A nanobody for a corynebacterial acyl carrier protein

A valine on a helix, with aspartates and alanines around it, lay at the centre of the site where this nanobody was modelled. The target was an acyl carrier protein from an unclassified Corynebacterium, possibly just one domain of it. Nothing here was measured at the bench: every structure and every effect on binding is a prediction.

Target sequence: MASLQEQLAKLQSTQDSDARTAQPTTAQKIRTIIARVLGEEPESIATSTLLQDLGASSLDIIEIAVRLEIEFPQQLRSDKVRATMSIADLAVLIDATQG

Starting nanobody: QVQLQESGGGLVQPGGSLRLSCAASGRIPSVNAMSWFRQAPGKEREFVAVALVPSGATFYADSVQGRFTVSRDDAKNTVYLQMNSLKPEDTAVYYCAIIRLTATDRLYYYWGQGTQVTVSS

This is the structural model for those sequences.
């Protein structure tokens, strides 16, 4: 069995390789969904800004939550999405809980 | 570079409690989460708990919900895991992690060395 250190090294290396293939990251997918719901450009949304501070209404939060659950099935339940979360919070939550 | 050191592991009987600590030292990057994972022999590493930064929101794996509590002391760059009502299936090496989201929307994990928790009569 591969050691934990080898597994961690592979994980870090795989993340770098994914950047080179231009495959969207978890955070990039979240950004695109939020931008679509809010009618904004994805690059205009800072990753640390809370959804409530982006002007998202309660209905926007519900739509974002539903779209995220569809995009990340088995990784994110829609009831875990809160207006006090940012793209960074959501990306961590989705990525950390998949393992 | 950041260095993480877990402590507080040990041998405990079923139903007992332990409190794990994870102290961050060295050059600490901006932090988006501090979290706990565990790995039992022959199993994949699995998520246990996370504390998001700066919001303070916490999330838990279903298997530990209601029994484990994650908390942070930001002044000390320390994350804690209070483990109550321990069961034999909680036996594992517990790892803390700092998680950072980069400006290019990449997640990086900084791992501790691990501390053994053994729940056995």

Residues are numbered sequentially along each chain, with no antibody numbering scheme. The valine was target V92, and in the starting model it met nanobody A33 from CDR1, L52 from CDR2, and I99 and L107 from CDR3. Framework residues F37 and F47 covered target A96, while CDR3 reached toward target T25, A27 and Q28. At each step, a script mutated the best design so far, the incumbent, and the result was compared with it.

Step 1. N32F in CDR1 and F59D in CDR2 were together predicted to diminish binding. Nanobody N32 had only grazed target A88 and V92, but F59 had rested against target K80, R82, M85 and L93. The variant could not be placed with confidence. Aspartate might seem a good partner for lysine and arginine, yet it cannot cover methionine and leucine as a ring does. That is a plausible cause, though the added bulk at 32 may have contributed.

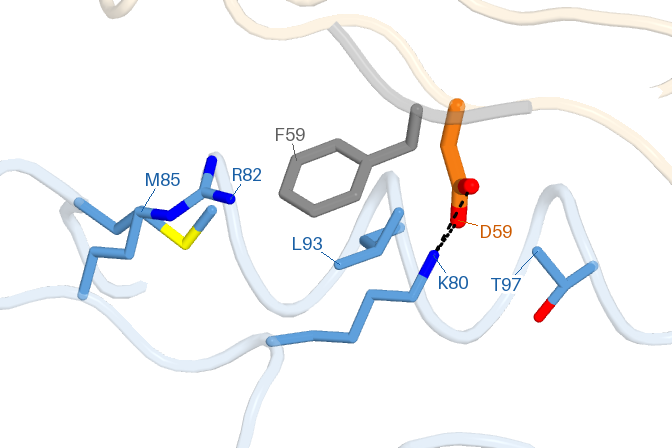
F59D beside target K80, R82, M85 and L93, with the old side chain in gray, the new one in orange and target residues in blue. Dashes in these pictures mark polar contacts in a single prediction; the discussion ignores those that don't recur across predictions.

Step 2. With R106K and L107Q in CDR3, predicted binding was reduced. Nanobody R106 had touched target T25, and L107 had lain across A91, V92 and D95; afterwards there was no reliable pose. Lysine keeps arginine's charge, whereas glutamine brings a polar amide to a largely hydrophobic spot, so L107Q seemed the likelier culprit.

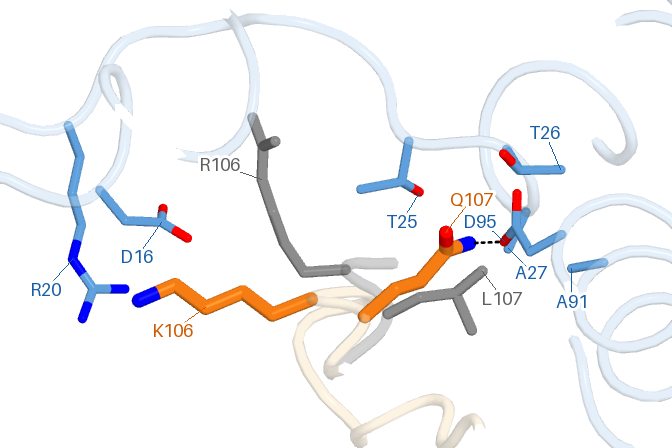
L107Q and R106K, shown with target residues including T25, A91 and D95.

Step 3. The pair A33I and S55Y, in CDR1 and CDR2, was predicted to be deleterious. The methyl group of nanobody A33 had sat against target V92, and S55 had brushed T84 and D89. Both mutations put much larger side chains close to the target, so crowding may explain why the model found no convincing arrangement. The starting design remained the incumbent.

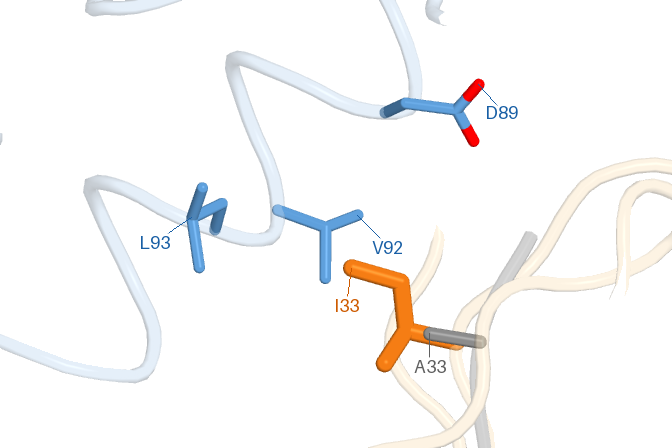
A33I near target D89, V92 and L93, with the variant laid onto the earlier design's pose.

Step 4. D105G in CDR3 was predicted to be roughly neutral. Nanobody D105 had made a backbone hydrogen bond to target T25, contacted A27 and Q28, and formed a salt bridge with R31. With glycine, the nanobody adopted a different pose, in which the backbone at 105 bonded to target R67. The tie therefore said little about what aspartate contributed in the original pose, and the mutation was not kept.

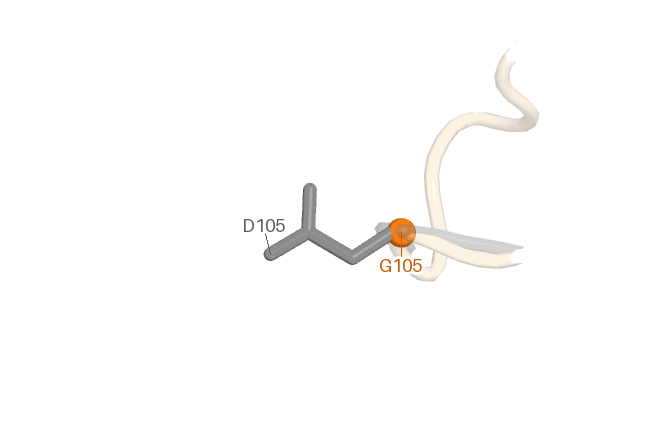
D105G, with the old binder laid onto the new pose and no target residue near enough to draw.

Step 5. A57L in CDR2, combined with D105T, was predicted to boost binding. Nanobody A57 had hardly reached target R82, while the longer leucine settled against both R82 and M85. T105 gave up the salt bridge to target R31, but kept the backbone bond and the contacts with A27 and Q28, and added hydrogen bonds to T25 and Q28. Extra hydrophobic coverage and a well-placed hydroxyl could each have helped. Both mutations passed into the new incumbent.

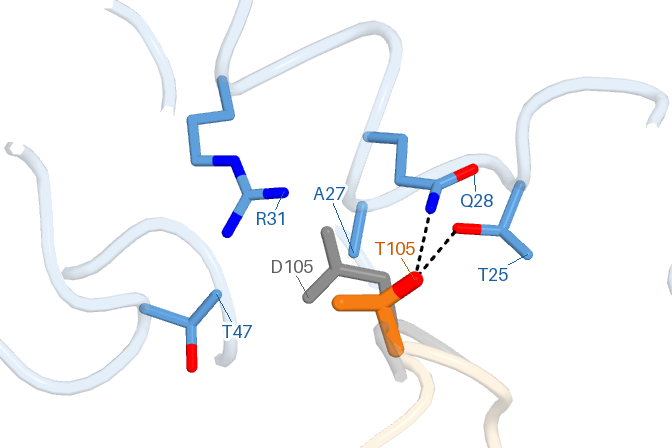
D105T among target T25, A27, Q28, R31 and T47.

Step 6. A33I and S55Y came up again, now on the updated incumbent, and the variant was predicted to bind far worse. Nanobody A33 had still been against target V92, with S55 at the fringe of T84 and D89, and again the larger residues left the pose uncertain. The changes at 57 and 105 apparently did nothing to accommodate them.

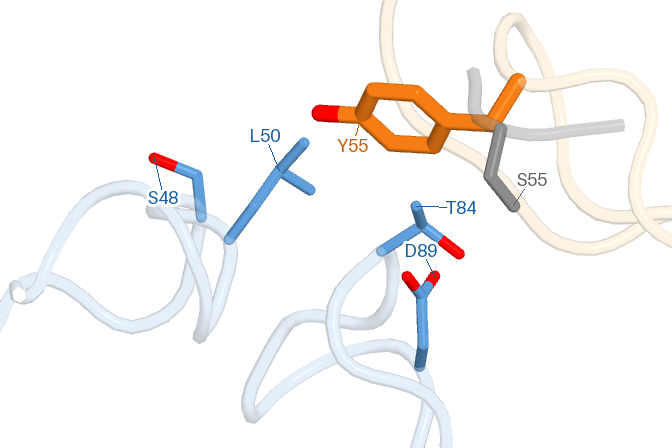
S55Y near target S48, L50, T84 and D89, with the variant laid onto the earlier design's pose.

Step 7. A33G and S55G made the nanobody much less likely to bind, by the model. No dependable complex emerged, and this time crowding could not be the reason. Glycine removed the methyl that met target V92 and the hydroxyl near D89, and it may also have loosened both loops. At least one of these positions seemed to need a side chain of about its original size.

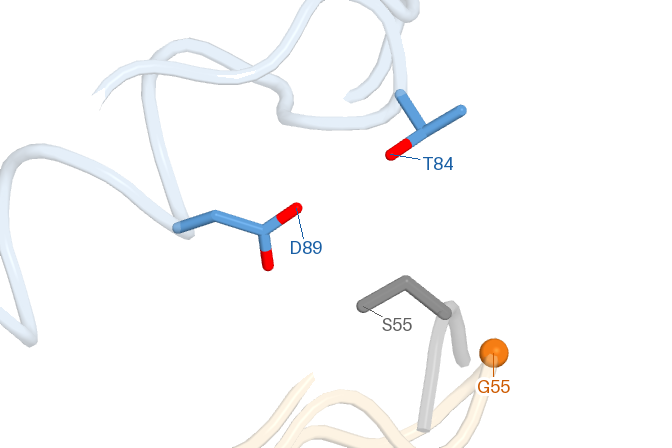
S55G near target T84 and D89, with the variant laid onto the earlier design's pose.

Step 8. Predicted binding was sharply reduced by S30N in CDR1 together with R106P. Nanobody S30 had made no consistent contact, while R106 had leaned on target Q15 and T25 in the incumbent. The variant had no trustworthy pose. Proline restricts the backbone and lacks an amide hydrogen, so it may have distorted CDR3 right beside the hydrogen-bonding T105, although S30N was not tested separately.

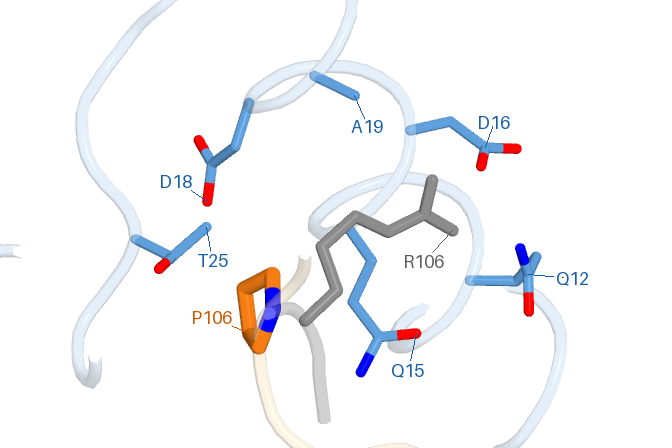
R106P near target Q15, D16 and T25, with the variant laid onto the earlier design's pose.

Step 9. The variant carrying F59I and the CDR3 mutation I99T was predicted to bind worse. Nanobody F59 had covered target K80, M85 and L93, and I99 had met V92. The nanobody shifted to another pose, where I59 touched target I61 and T99 skimmed I62 and V66. Both replacements offer less hydrophobic surface, perhaps too little to hold the original site.

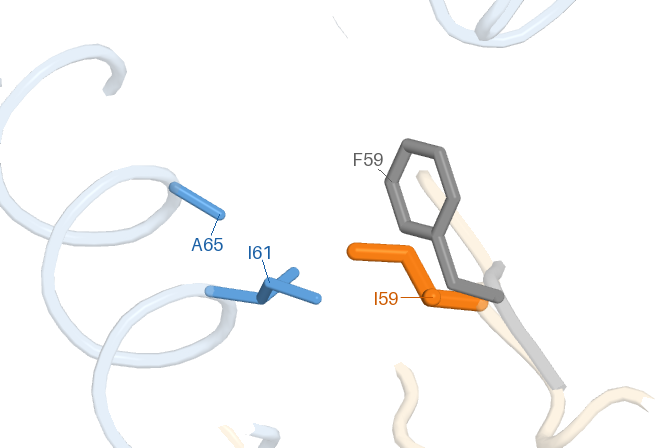
F59I near target I61 and A65, with the old binder laid onto the new pose.

Step 10. L52M in CDR2, paired with R106K, was predicted to be beneficial. Nanobody L52 had contacted target D89 and V92; the longer, more flexible methionine kept both and also reached L93. K106 held only a faint contact with target T25 and none with Q15, and nanobody L57 lost touch with target R82. The wider reach of M52 is the more obvious explanation, though it was not isolated. Both mutations were carried forward, and the tolerance of lysine here added to the suspicion of L107Q in step 2.

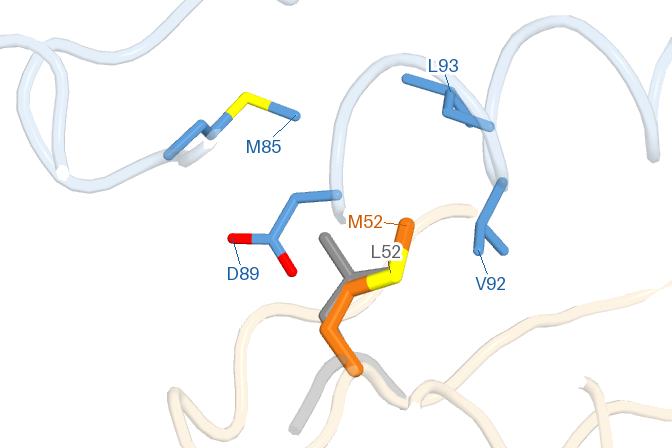
L52M against target M85, D89, V92 and L93.

Step 11. L107V and Y109D, both in CDR3, were predicted to diminish binding greatly. Nanobody L107 had spanned target A91, V92 and D95, while Y109 had lain against D95 and hydrogen-bonded to it and to the backbone of A96. The model could not settle on a pose for the variant. Valine has a shorter reach than leucine, and aspartate at 109 would replace a hydrogen-bond donor with a negative charge facing D95. Either could account for the loss.

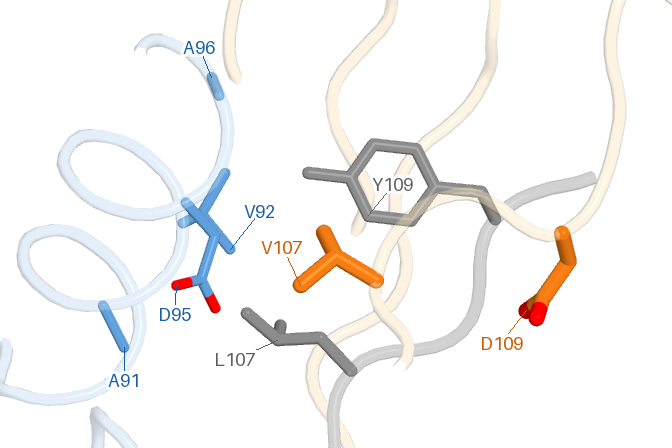
L107V and Y109D beside target A91, V92, D95 and A96.

Step 12. With S55E and K106G, the nanobody was far less likely to bind, by the model. Its S55 had been in marginal contact with target D89, as had K106 with T25, yet changing them left no credible pose. Such light contacts explain little by themselves. Glutamate may have been repelled by D89, or glycine may have made CDR3 too flexible.

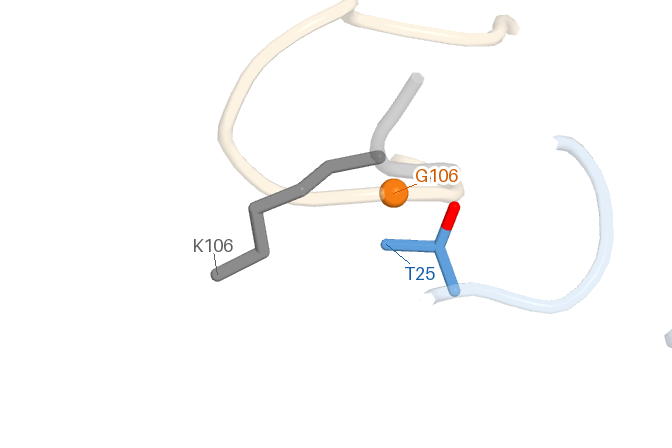
K106G near target T25, with the variant laid onto the earlier design's pose.

Step 13. On its own, L101D in CDR3 was predicted to be strongly deleterious. Nanobody L101 had nestled among target A27, T47 and A88, and without it the placement became unreliable. These small residues present methyl groups and no countercharge, so an aspartate would probably lose its surrounding water and gain little in return.

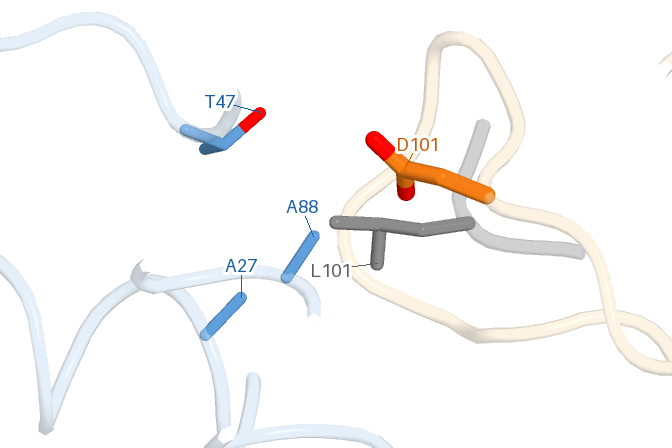
L101D among target A27, T47 and A88, with the variant laid onto the earlier design's pose.

Step 14. I99L and T105I together left predicted binding greatly reduced. Nanobody I99 had pressed against target V92, and T105 had hydrogen-bonded to T25 while touching A27 and Q28. The variant gave no clear pose. Isoleucine is branched like threonine but lacks its hydroxyl, and leucine would present a different shape to V92. Which mattered more remained open.

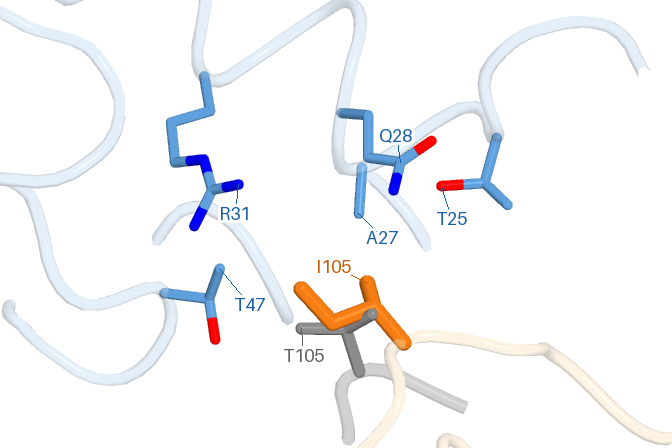
T105I beside target T25, A27, Q28, R31 and T47.

Step 15. The single mutation L101R was predicted to make the nanobody bind much worse. Arginine replaced the leucine that had fitted among target A27, T47 and A88, and confidence in the pose vanished. With both charges now disfavored at 101, this patch appeared to call for an uncharged, hydrophobic side chain.

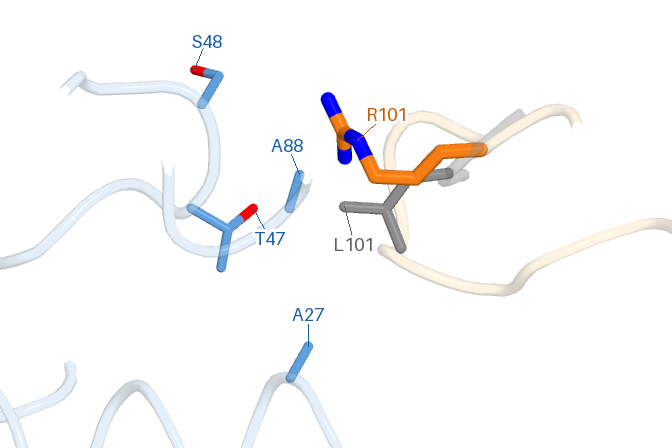
L101R near target A27, T47, S48 and A88.

Step 16. A33V alone was predicted to diminish binding severely. Nanobody A33 had contacted target V92, and two extra methyl groups were enough to leave the model without a firm pose. This suggested very little spare room at 33, and made A33I a plausible cause of the losses in steps 3 and 6, whatever S55Y did.

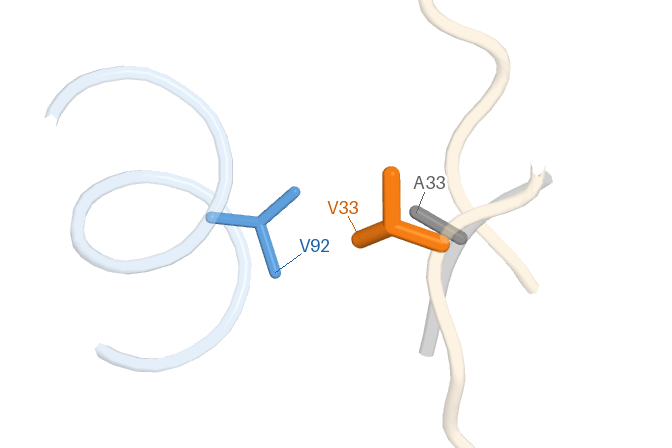
A33V next to target V92, with the variant laid onto the earlier design's pose.

Step 17. N32E with L107W was predicted to be highly deleterious. Nanobody N32 had sat at the edge of target A88 and V92, and L107 had covered A91, V92 and D95. The variant could not be positioned reliably. Tryptophan may have been too bulky for leucine's place, or glutamate unwelcome near an already acidic helix.

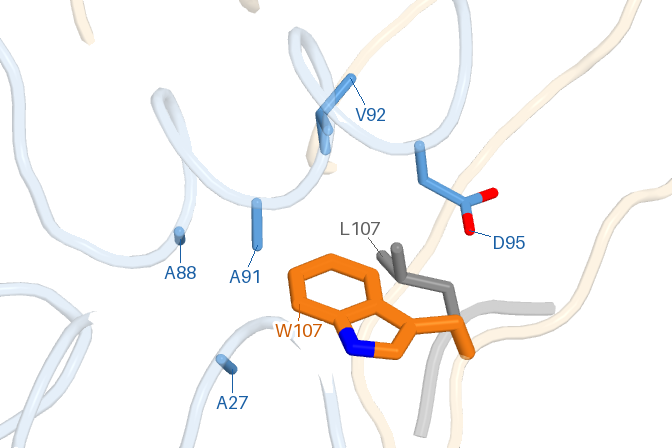
L107W near target A91, V92 and D95, with the variant laid onto the earlier design's pose.

Step 18. P54E in CDR2 was predicted to boost binding greatly. Neither the proline nor the glutamate made a lasting contact with the target, but neighbouring nanobody S55 gained a hydrogen bond to target D89. Removing proline's constraint may have let the loop bring that serine into position, although the contacts alone do not explain so large a gain. This variant became the incumbent.

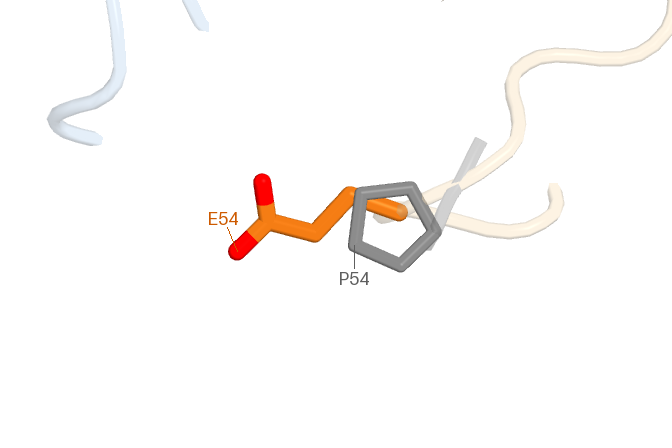
P54E, with the old binder laid onto the new pose and no target residue near enough to draw.

That last incumbent was the best design overall, carrying L52M, P54E, A57L, D105T and R106K. It was predicted to bind far better than the start, and its interface was modelled with confidence.

Final nanobody: QVQLQESGGGLVQPGGSLRLSCAASGRIPSVNAMSWFRQAPGKEREFVAVAMVESGLTFYADSVQGRFTVSRDDAKNTVYLQMNSLKPEDTAVYYCAIIRLTATTKLYYYWGQGTQVTVSS

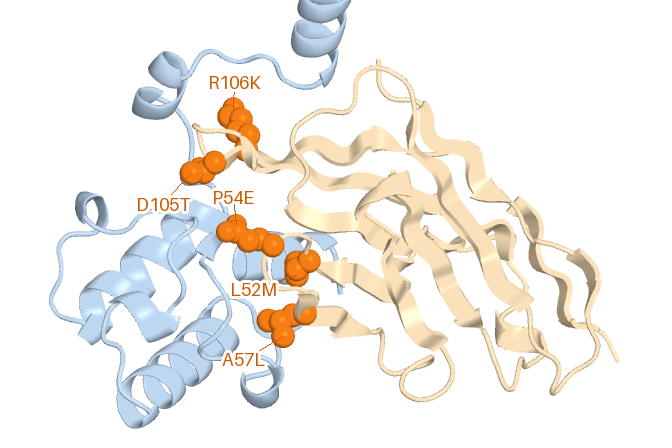
The whole final complex, with the target in pale blue, the nanobody in pale orange and the side chains that differ from the start as orange spheres.

For this target, the predictions favor close hydrophobic coverage of the helix around V92 and the surface beside it. In the final model, nanobody M52, I99 and L107 surrounded target V92, F37 and F47 covered A96, and L101 met T47 and A88. Nanobody L57 and F59 shared target M85, with the aromatic ring extending to K80 and L93.

Around that core, the predictions favor hydroxyl groups: nanobody S55 for target D89, T105 for T25, and Y109 for D95 and the backbone of A96. Framework D62 also formed a salt bridge with target R77, though that position was never varied. Glutamate was preferred to proline at 54, apparently through an indirect effect.

The clearest things to avoid, from single mutations, are a charge at nanobody position 101 and branched bulk in place of alanine at 33. Paired mutations argue more tentatively against replacing F59, I99, L107 or Y109, against disturbing S55, against isoleucine at 105, and against glycine or proline at 106.